# Designing a minibinder against Cupin

The target is Cupin: MAHAEHKNLSSPDETRTFGHGKAELIQIGGGTIGRLTLEPGWRWSQDVKPLAGTAWCEAPHFQYQVSGRLHVVMEDGIEFDLGPGDVSVLPSGHDAWVIGDDPVVLVDWFGASNYAKA

The starting binder is: GEEEEEEAMMNMMFNMLARIFRRFMRRRRRRRRRASGEELEELEALMAEFIRYGQQFALALQRRDFREAARALRRMERL

In silico complex, binder last:
């Protein structure tokens, strides 16, 4: 039987830090959900790639963007911006970076557990 | 190995979700251009359903429950 669960991302089970950002993680529903706070100057290929060891982010993502603007580049060359309120589905094979002077805050239902993972 | 096969399955299923999402968003954008208040409420209800099944999909996939993940994809595809 499935049981009701609730947790708060402001009281995370784990916090991971990386250059220009952090991921606050909770274990819920048999998986990991995260809130990423990405500061101006953040870029996956600069700040996370050294930890991940891959040319592109290989984790797929299903995300909701709370604030800020994020530029995304897919391995196949497709690019787009994400802003507040956007829902995104990112297949494996992408890079991304914060645009402008406001931090990006997003909630990630898949892939957040791979941030700052050794 | 089994781990490599499961990772490939996860990537394949996310590609399916990406295609379903793109189709859903194209249809939504087309309908919103002409929508009135009642039609806008219907479109927002469809978006809420899509997000609900997307969340179920993401957690099922993390659990390696590919049957549940596939069921969620089928629900989203019908929206």
């Amino acid at each position: 039987m499935a049981h009701a669960e609730h947790k708060n991302l402001s009281s995370p089970d784990e916090t991971r830090t990386f250059g220009h950002g952090k991921a606050e993680l909770i274990q819920i529903g048999g998986g990991t959900i995260g809130r990423l706070t990405l500061e101006p100057g953040w870029r996956w290929s600069q700040d996370v790639k050294p930890l991940a060891g891959t040319a592109w982010c290989e984790a797929p993502h299903f995300q909701y963007q709370v604030s800020g603007r994020l530029h995304v580049v897919m391995e196949d060359g497709i690019e787009f911006d994400l802003g507040p309120g956007d829902v995104s589905v990112l297949p494996s094979g992408h890079d991304a970076w914060v645009i402008g002077d406001d931090p990006v805050v997003l909630v990630d239902w898949f892939g957040a557990s791979n941030y700052a993972k050794a | 190995g089994e781990e490599e096969e499961e990772e490939a399955m996860m990537n394949m299923m996310f590609n399916m979700l990406a295609r379903i999402f793109r189709r859903f968003m194209r249809r939504r954008r087309r309908r919103r251009r002409r929508a009135s208040g009642e039609e806008l409420e219907e479109l927002e209800a469809l978006m809420a359903e899509f997000i609900r099944y997307g969340q179920q999909f993401a957690l099922a996939l993390q659990r390696r429950d590919f049957r549940e993940a596939a069921r969620a994809l089928r629900r989203m595809e019908r929206l």

Every structure and every effect on binding described here is computed, not measured.

## A to E at position 48

Binder A48, in helix 2, has no steady contact with the target. Does a glutamate there matter?

The design ranks worse, so the starting sequence remains the baseline. The model cannot place the variant with confidence, and the contacts do not explain why.

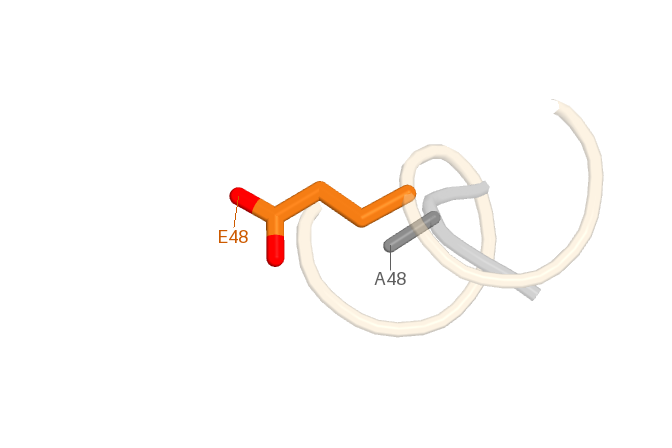
A to E at position 48, old side chain gray and new orange, with no target residue (otherwise blue) close enough to draw. The close-ups each come from a single predicted structure, whose polar contacts are dashed; the text counts only contacts that most of the models share.

## F to Y at position 14

In helix 1, binder F14 rests against target P60, H61, V89 and F110. What does adding a hydroxyl do?

It is expected to reduce affinity sharply, and F14 stays. No reliable pose emerges, perhaps because burying a polar group among these mostly nonpolar neighbors is costly.

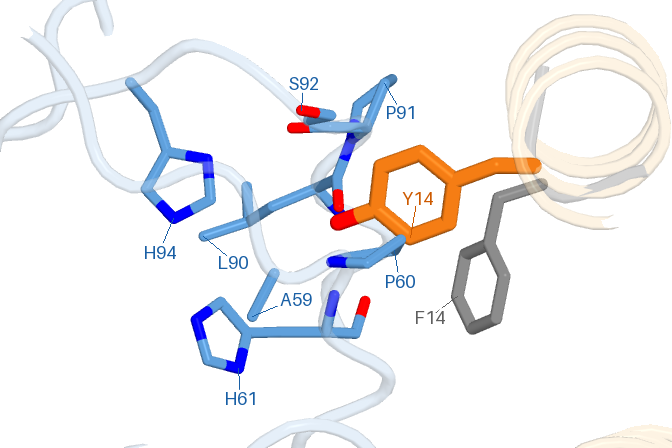
F to Y at position 14, overlaid on the earlier pose near target P60, H61 and P91.

## Q to A at position 55

Binder Q55, in helix 2, lies against target W109. What happens when it shrinks to alanine?

This design ranks better and becomes the baseline. A55 still touches W109, suggesting that a small, helix-friendly methyl group suits the indole ring better than a long polar side chain.

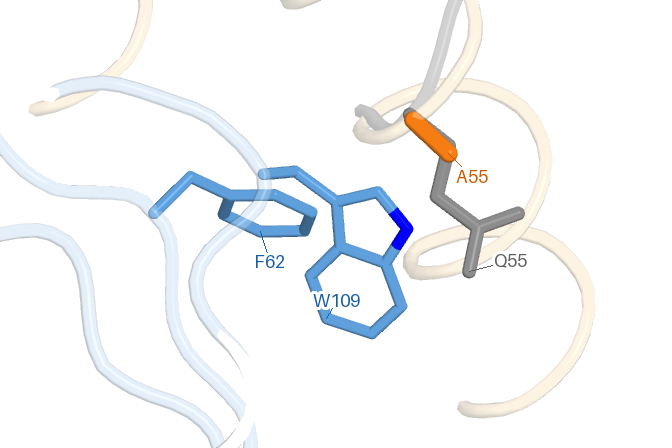
Q to A at position 55, beside target F62 and W109.

## A to P at position 55, L to M at 59, R to P at 67

Binder A55 touches target W109, binder L59 meets target G31 and I33, and R67 in binder helix 3 has no steady partner. How do two prolines and a methionine fare?

By the model, the variant is far less likely to bind, and it is dropped. Yet contacts grow: P55 adds target F62, M59 adds target W109, and binder F14, L17 and A18 reach target L90, F62 and P91, respectively. Proline may strain the helices, though this step isolates no single change.

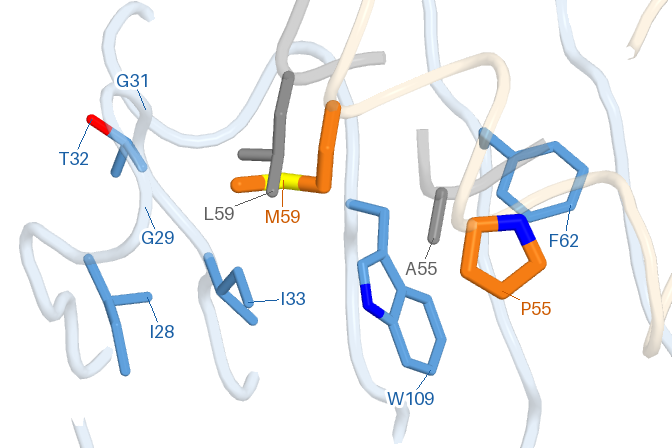
L to M at position 59 and A to P at 55, near target I33, F62 and W109.

## F to Y at position 21

Binder F21, in helix 1, covers the target strand at V87, S88 and V89. How does tyrosine compare?

It ranks worse, so F21 stays. Y21 keeps those contacts and hydrogen-bonds to the backbone of target V87, but the bond may not repay the cost of stripping water from the hydroxyl.

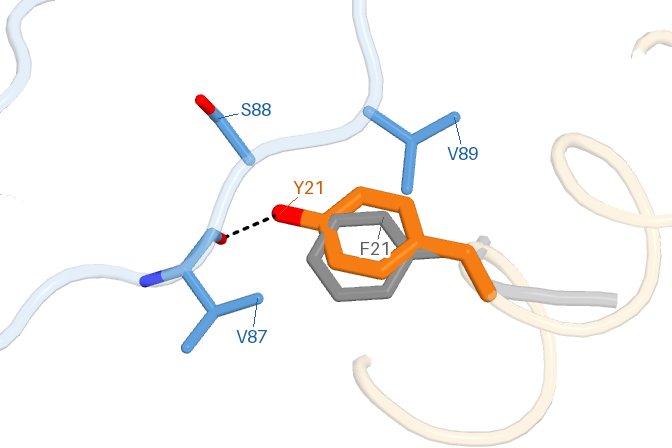
F to Y at position 21, against target V87, S88 and V89.

## F to M at position 14, N to L at 15, Q to F at 62

Binder F14 sits against target P60, H61, V89 and F110, while neighboring N15 makes no steady contact. Binder Q62, in helix 2, touches target G31, T32 and F110 and hydrogen-bonds to the backbone of T32 and W109. What if all three change?

A large drop in affinity is expected, and the baseline stands. The pose is uncertain; losing either the F14 ring or the Q62 hydrogen bonds could be responsible.

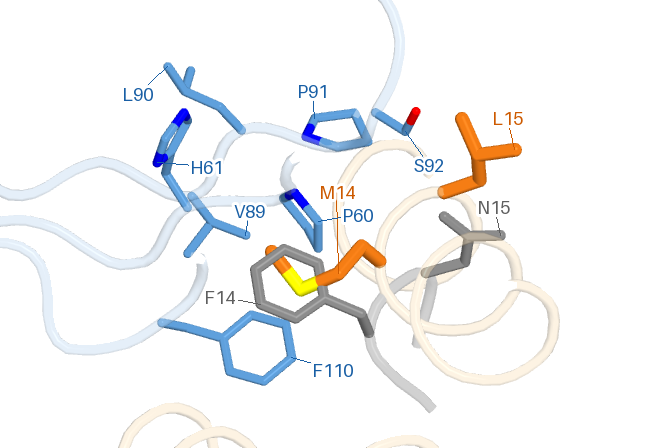
F to M at position 14 and N to L at 15, near target P60, H61 and V89.

## F to Y at position 14, with A55 present

Does tyrosine behave differently in place of binder F14, by target P60, H61, V89 and F110, now that the baseline carries A55?

Again it ranks far worse and is discarded. Once more there is no convincing pose, consistent with a poorly accommodated hydroxyl.

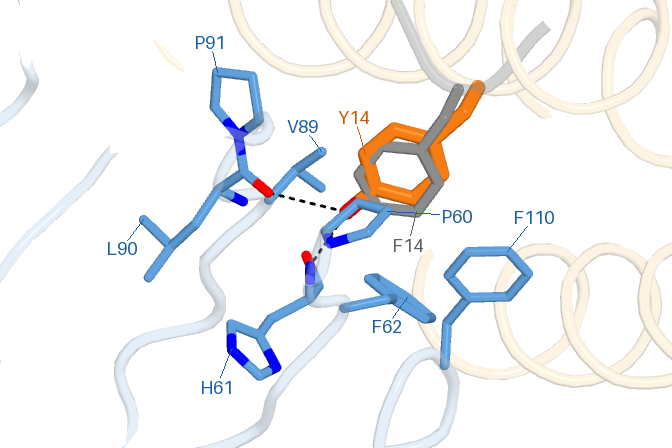
F to Y at position 14, among target P60, H61, V89 and F110.

## A to L at position 58

Binder A58, in helix 2, faces target W109 and F110. What does a larger hydrophobic side chain do against these rings?

The model finds binding far less likely, so A58 stays. The variant has no dependable placement, possibly because leucine is too bulky for so close an approach.

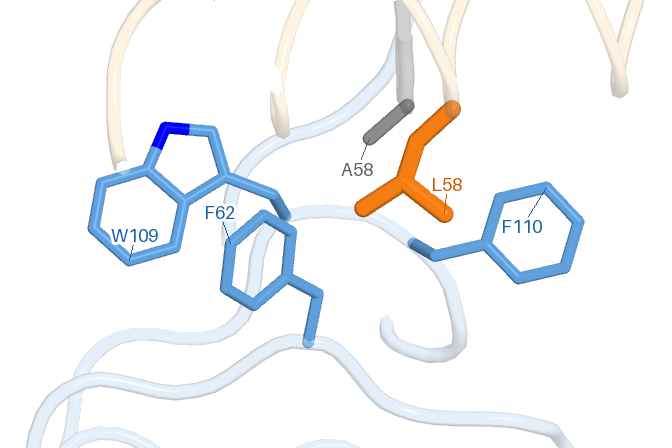
A to L at position 58, beside target F62, W109 and F110.

## F to L at position 14

Can leucine stand in for binder F14 against target P60, H61, V89 and F110?

The change is expected to reduce affinity greatly and is not kept. With the pose unresolved, the likely lesson is that this site needs the ring's size and flat shape as well as its hydrophobicity.

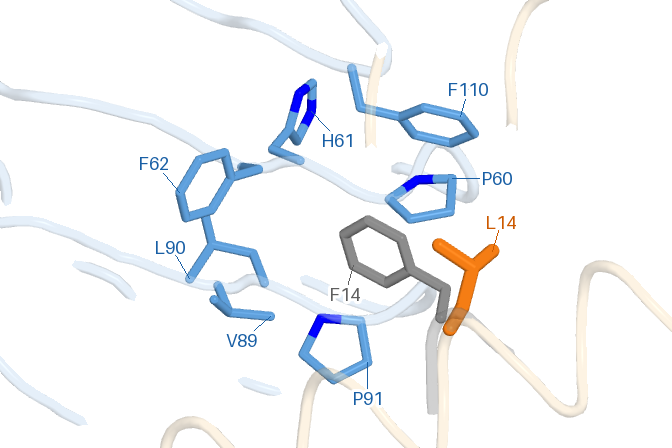
F to L at position 14, overlaid on the earlier pose near target P60, H61, V89 and F110.

## L to V at position 17, F to K at 50, L to F at 59

Binder L17, in helix 1, touches target V89. In binder helix 2, F50 grazes target F62, and L59 meets target G31 and I33. What comes of changing them together?

The design ranks far worse, leaving the baseline in place. The model settles on no clear complex. A shorter side chain at 17, a charge at 50 or extra bulk at 59 could each contribute.

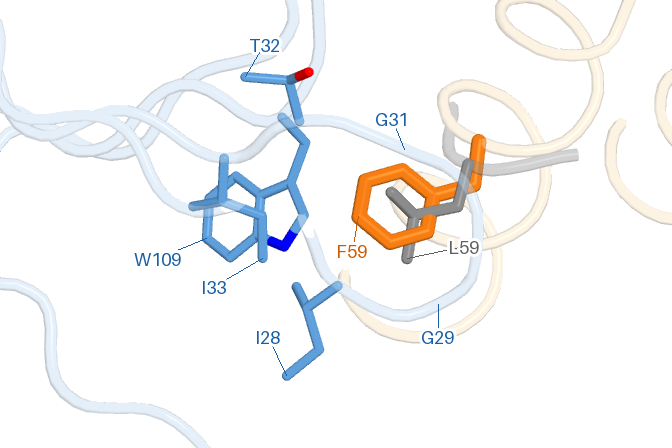
L to F at position 59, near target G31, I33 and W109.

## I to V at position 51, A to K at 58, Q to L at 62

Along binder helix 2, I51 now touches target V87 and W109, A58 faces target W109 and F110, and Q62 bonds to the target backbone at T32 and W109. How does this face respond to valine, lysine and leucine?

Predicted binding becomes far less likely, and none is retained. No trustworthy pose results. A buried charge and lost hydrogen bonds are plausible causes, but the effects cannot be separated.

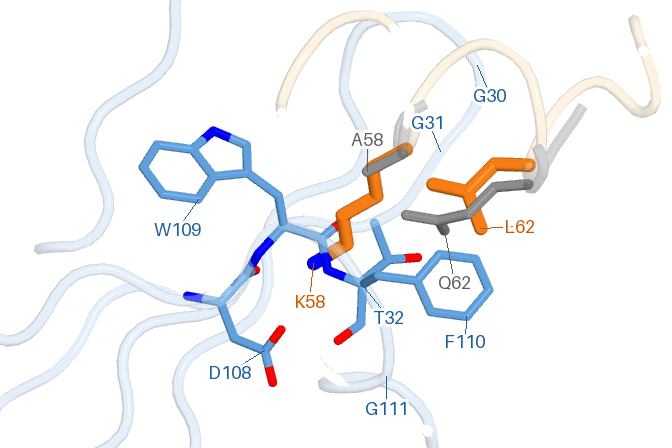
A to K at position 58 and Q to L at 62, overlaid on the earlier pose near target T32, W109 and F110.

## A to H at position 18

Binder A18, in helix 1, only brushes target V89 and P91. What does histidine do here?

It is expected to enhance affinity and joins the baseline. H18 makes fuller contact with both residues, so its ring probably fills space that alanine leaves open.

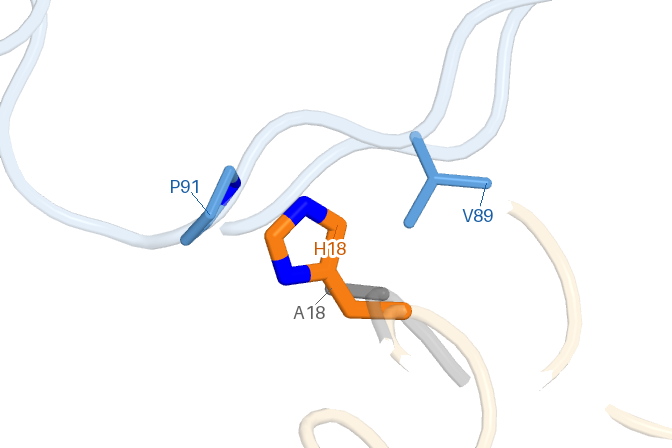
A to H at position 18, beside target V89 and P91.

## M to I at position 10, L to F at 17, E to A at 41

In binder helix 1, M10 touches target F110 and L17 touches target V89; E41, in helix 2, has no steady partner. Where does this combination land?

It ranks better, and all three changes carry forward. F17 contacts target F62 as well as V89, while I10 only skims target F110 and A41 makes no lasting contact. The added aromatic contact is a plausible reason, but no change is tested alone.

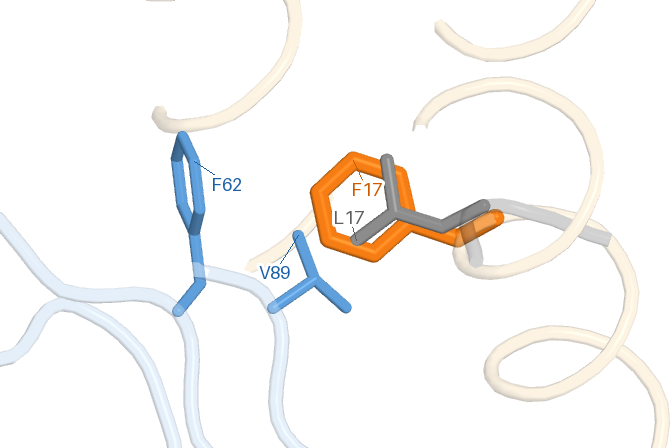
L to F at position 17, beside target F62 and V89.

## A to K at position 58

What does lysine alone do in place of binder A58, against target W109 and F110?

Expected affinity falls steeply, and alanine remains. As with leucine, the model cannot position the binder reliably. Crowding would explain both results, with charge perhaps adding a penalty.

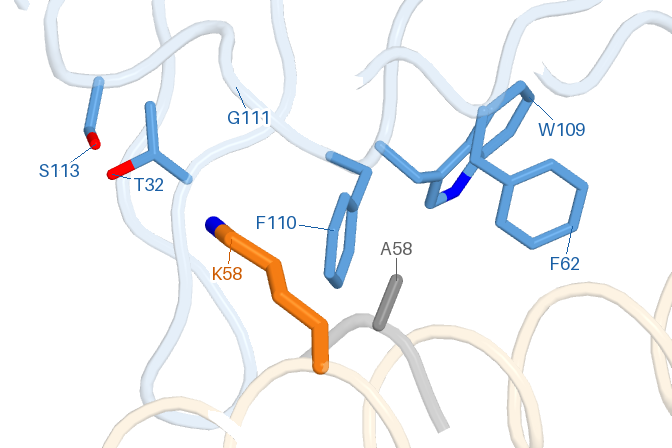
A to K at position 58, near target F62, W109 and F110.

## R to A at position 33

Binder R33, in helix 1, has no steady contact with the target. Does removing its charge register?

The ranking is about the same, and the baseline keeps R33. A33 does not engage the target either, which probably explains the indifference.

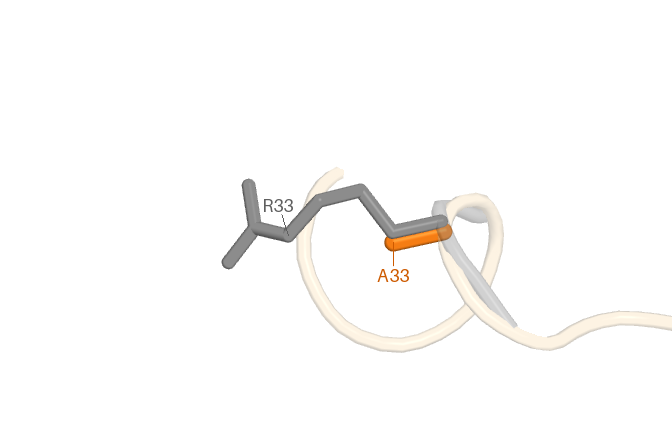
R to A at position 33, with no target residue close enough to draw.

## A to P at position 55

Binder A55 lies against target W109. What does proline do there on its own?

This variant is far less likely to bind, by the model, and is set aside. P55 touches target F62 and W109, but binder I51 loses its contact with W109. Proline lacks the backbone NH that a helix uses for hydrogen bonding, so distortion could explain both this step and the earlier one containing P55.

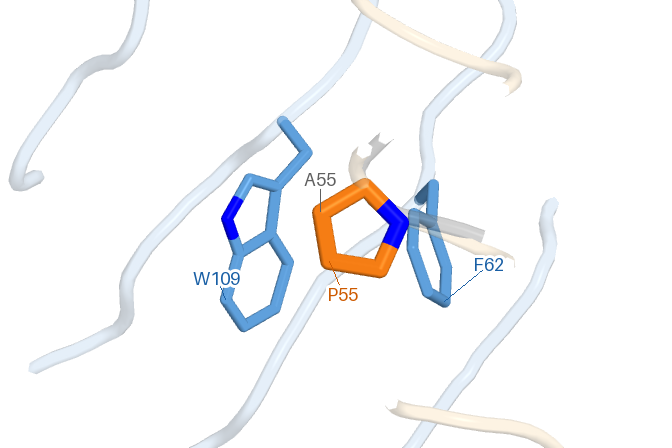
A to P at position 55, beside target F62 and W109.

## A to E at position 48, on the current baseline

Binder A48 still has no steady target partner. How does glutamate fare in this background?

Expected affinity is essentially unchanged, and A48 stays. E48 makes no stable contact either. The earlier penalty seems to depend on the surrounding sequence, in a way the contacts leave unexplained.

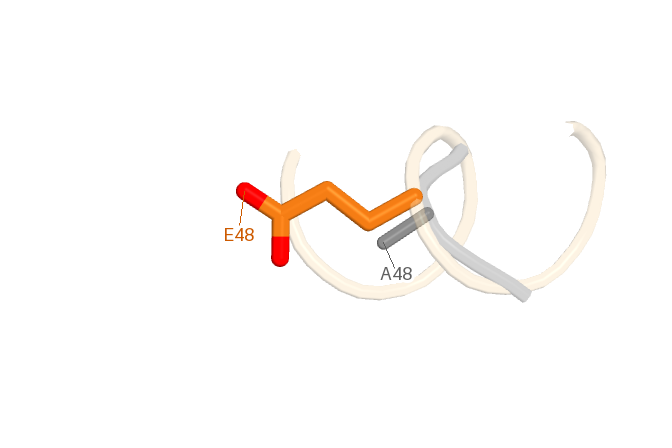
A to E at position 48, with no target residue near enough to show.

## The final design

The best design carries M to I at position 10, L to F at 17, A to H at 18, E to A at 41 and Q to A at 55. It ranks far better than the start, and its interface is predicted with confidence.

Its sequence is: GEEEEEEAMINMMFNMFHRIFRRFMRRRRRRRRRASGEELAELEALMAEFIRYGAQFALALQRRDFREAARALRRMERL

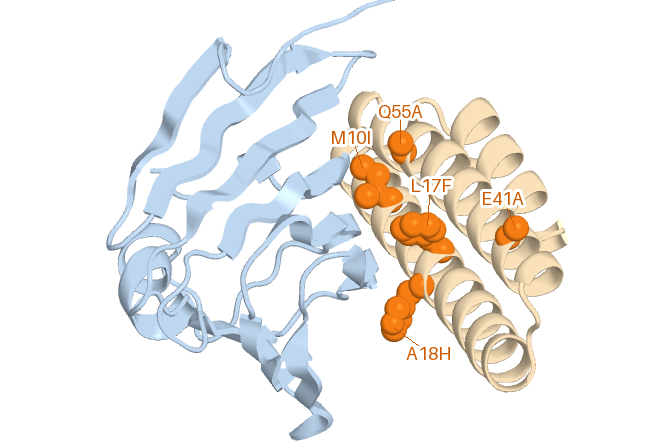
The final complex, target pale blue and binder pale orange, with side chains that differ from the start as orange spheres.

## What does Cupin want from a binder?

On binder helix 1, the predictions favor rings gathered around target V89. Phenylalanine at 14 also meets target P60, H61 and F110, histidine at 18 reaches target P91, and phenylalanine at 21 covers target V87 and S88. Phenylalanine at 17 adds target F62, though its support comes from a combined step.

On helix 2, they favor alanine at 55 and 58, close against target W109. Around these, the best design retains hydrophobic I51 on target V87 and W109, L59 on target G31 and I33, and L61 on target F110. Binder Q62 hydrogen-bonds to the target backbone at T32 and W109, and binder R63 does so at G29. None of these surrounding residues is varied alone.

The predictions disfavor tyrosine at 14 or 21, leucine at 14, proline at 55 and large side chains at 58. They also show that extra contacts or a new hydrogen bond need not make binding more likely.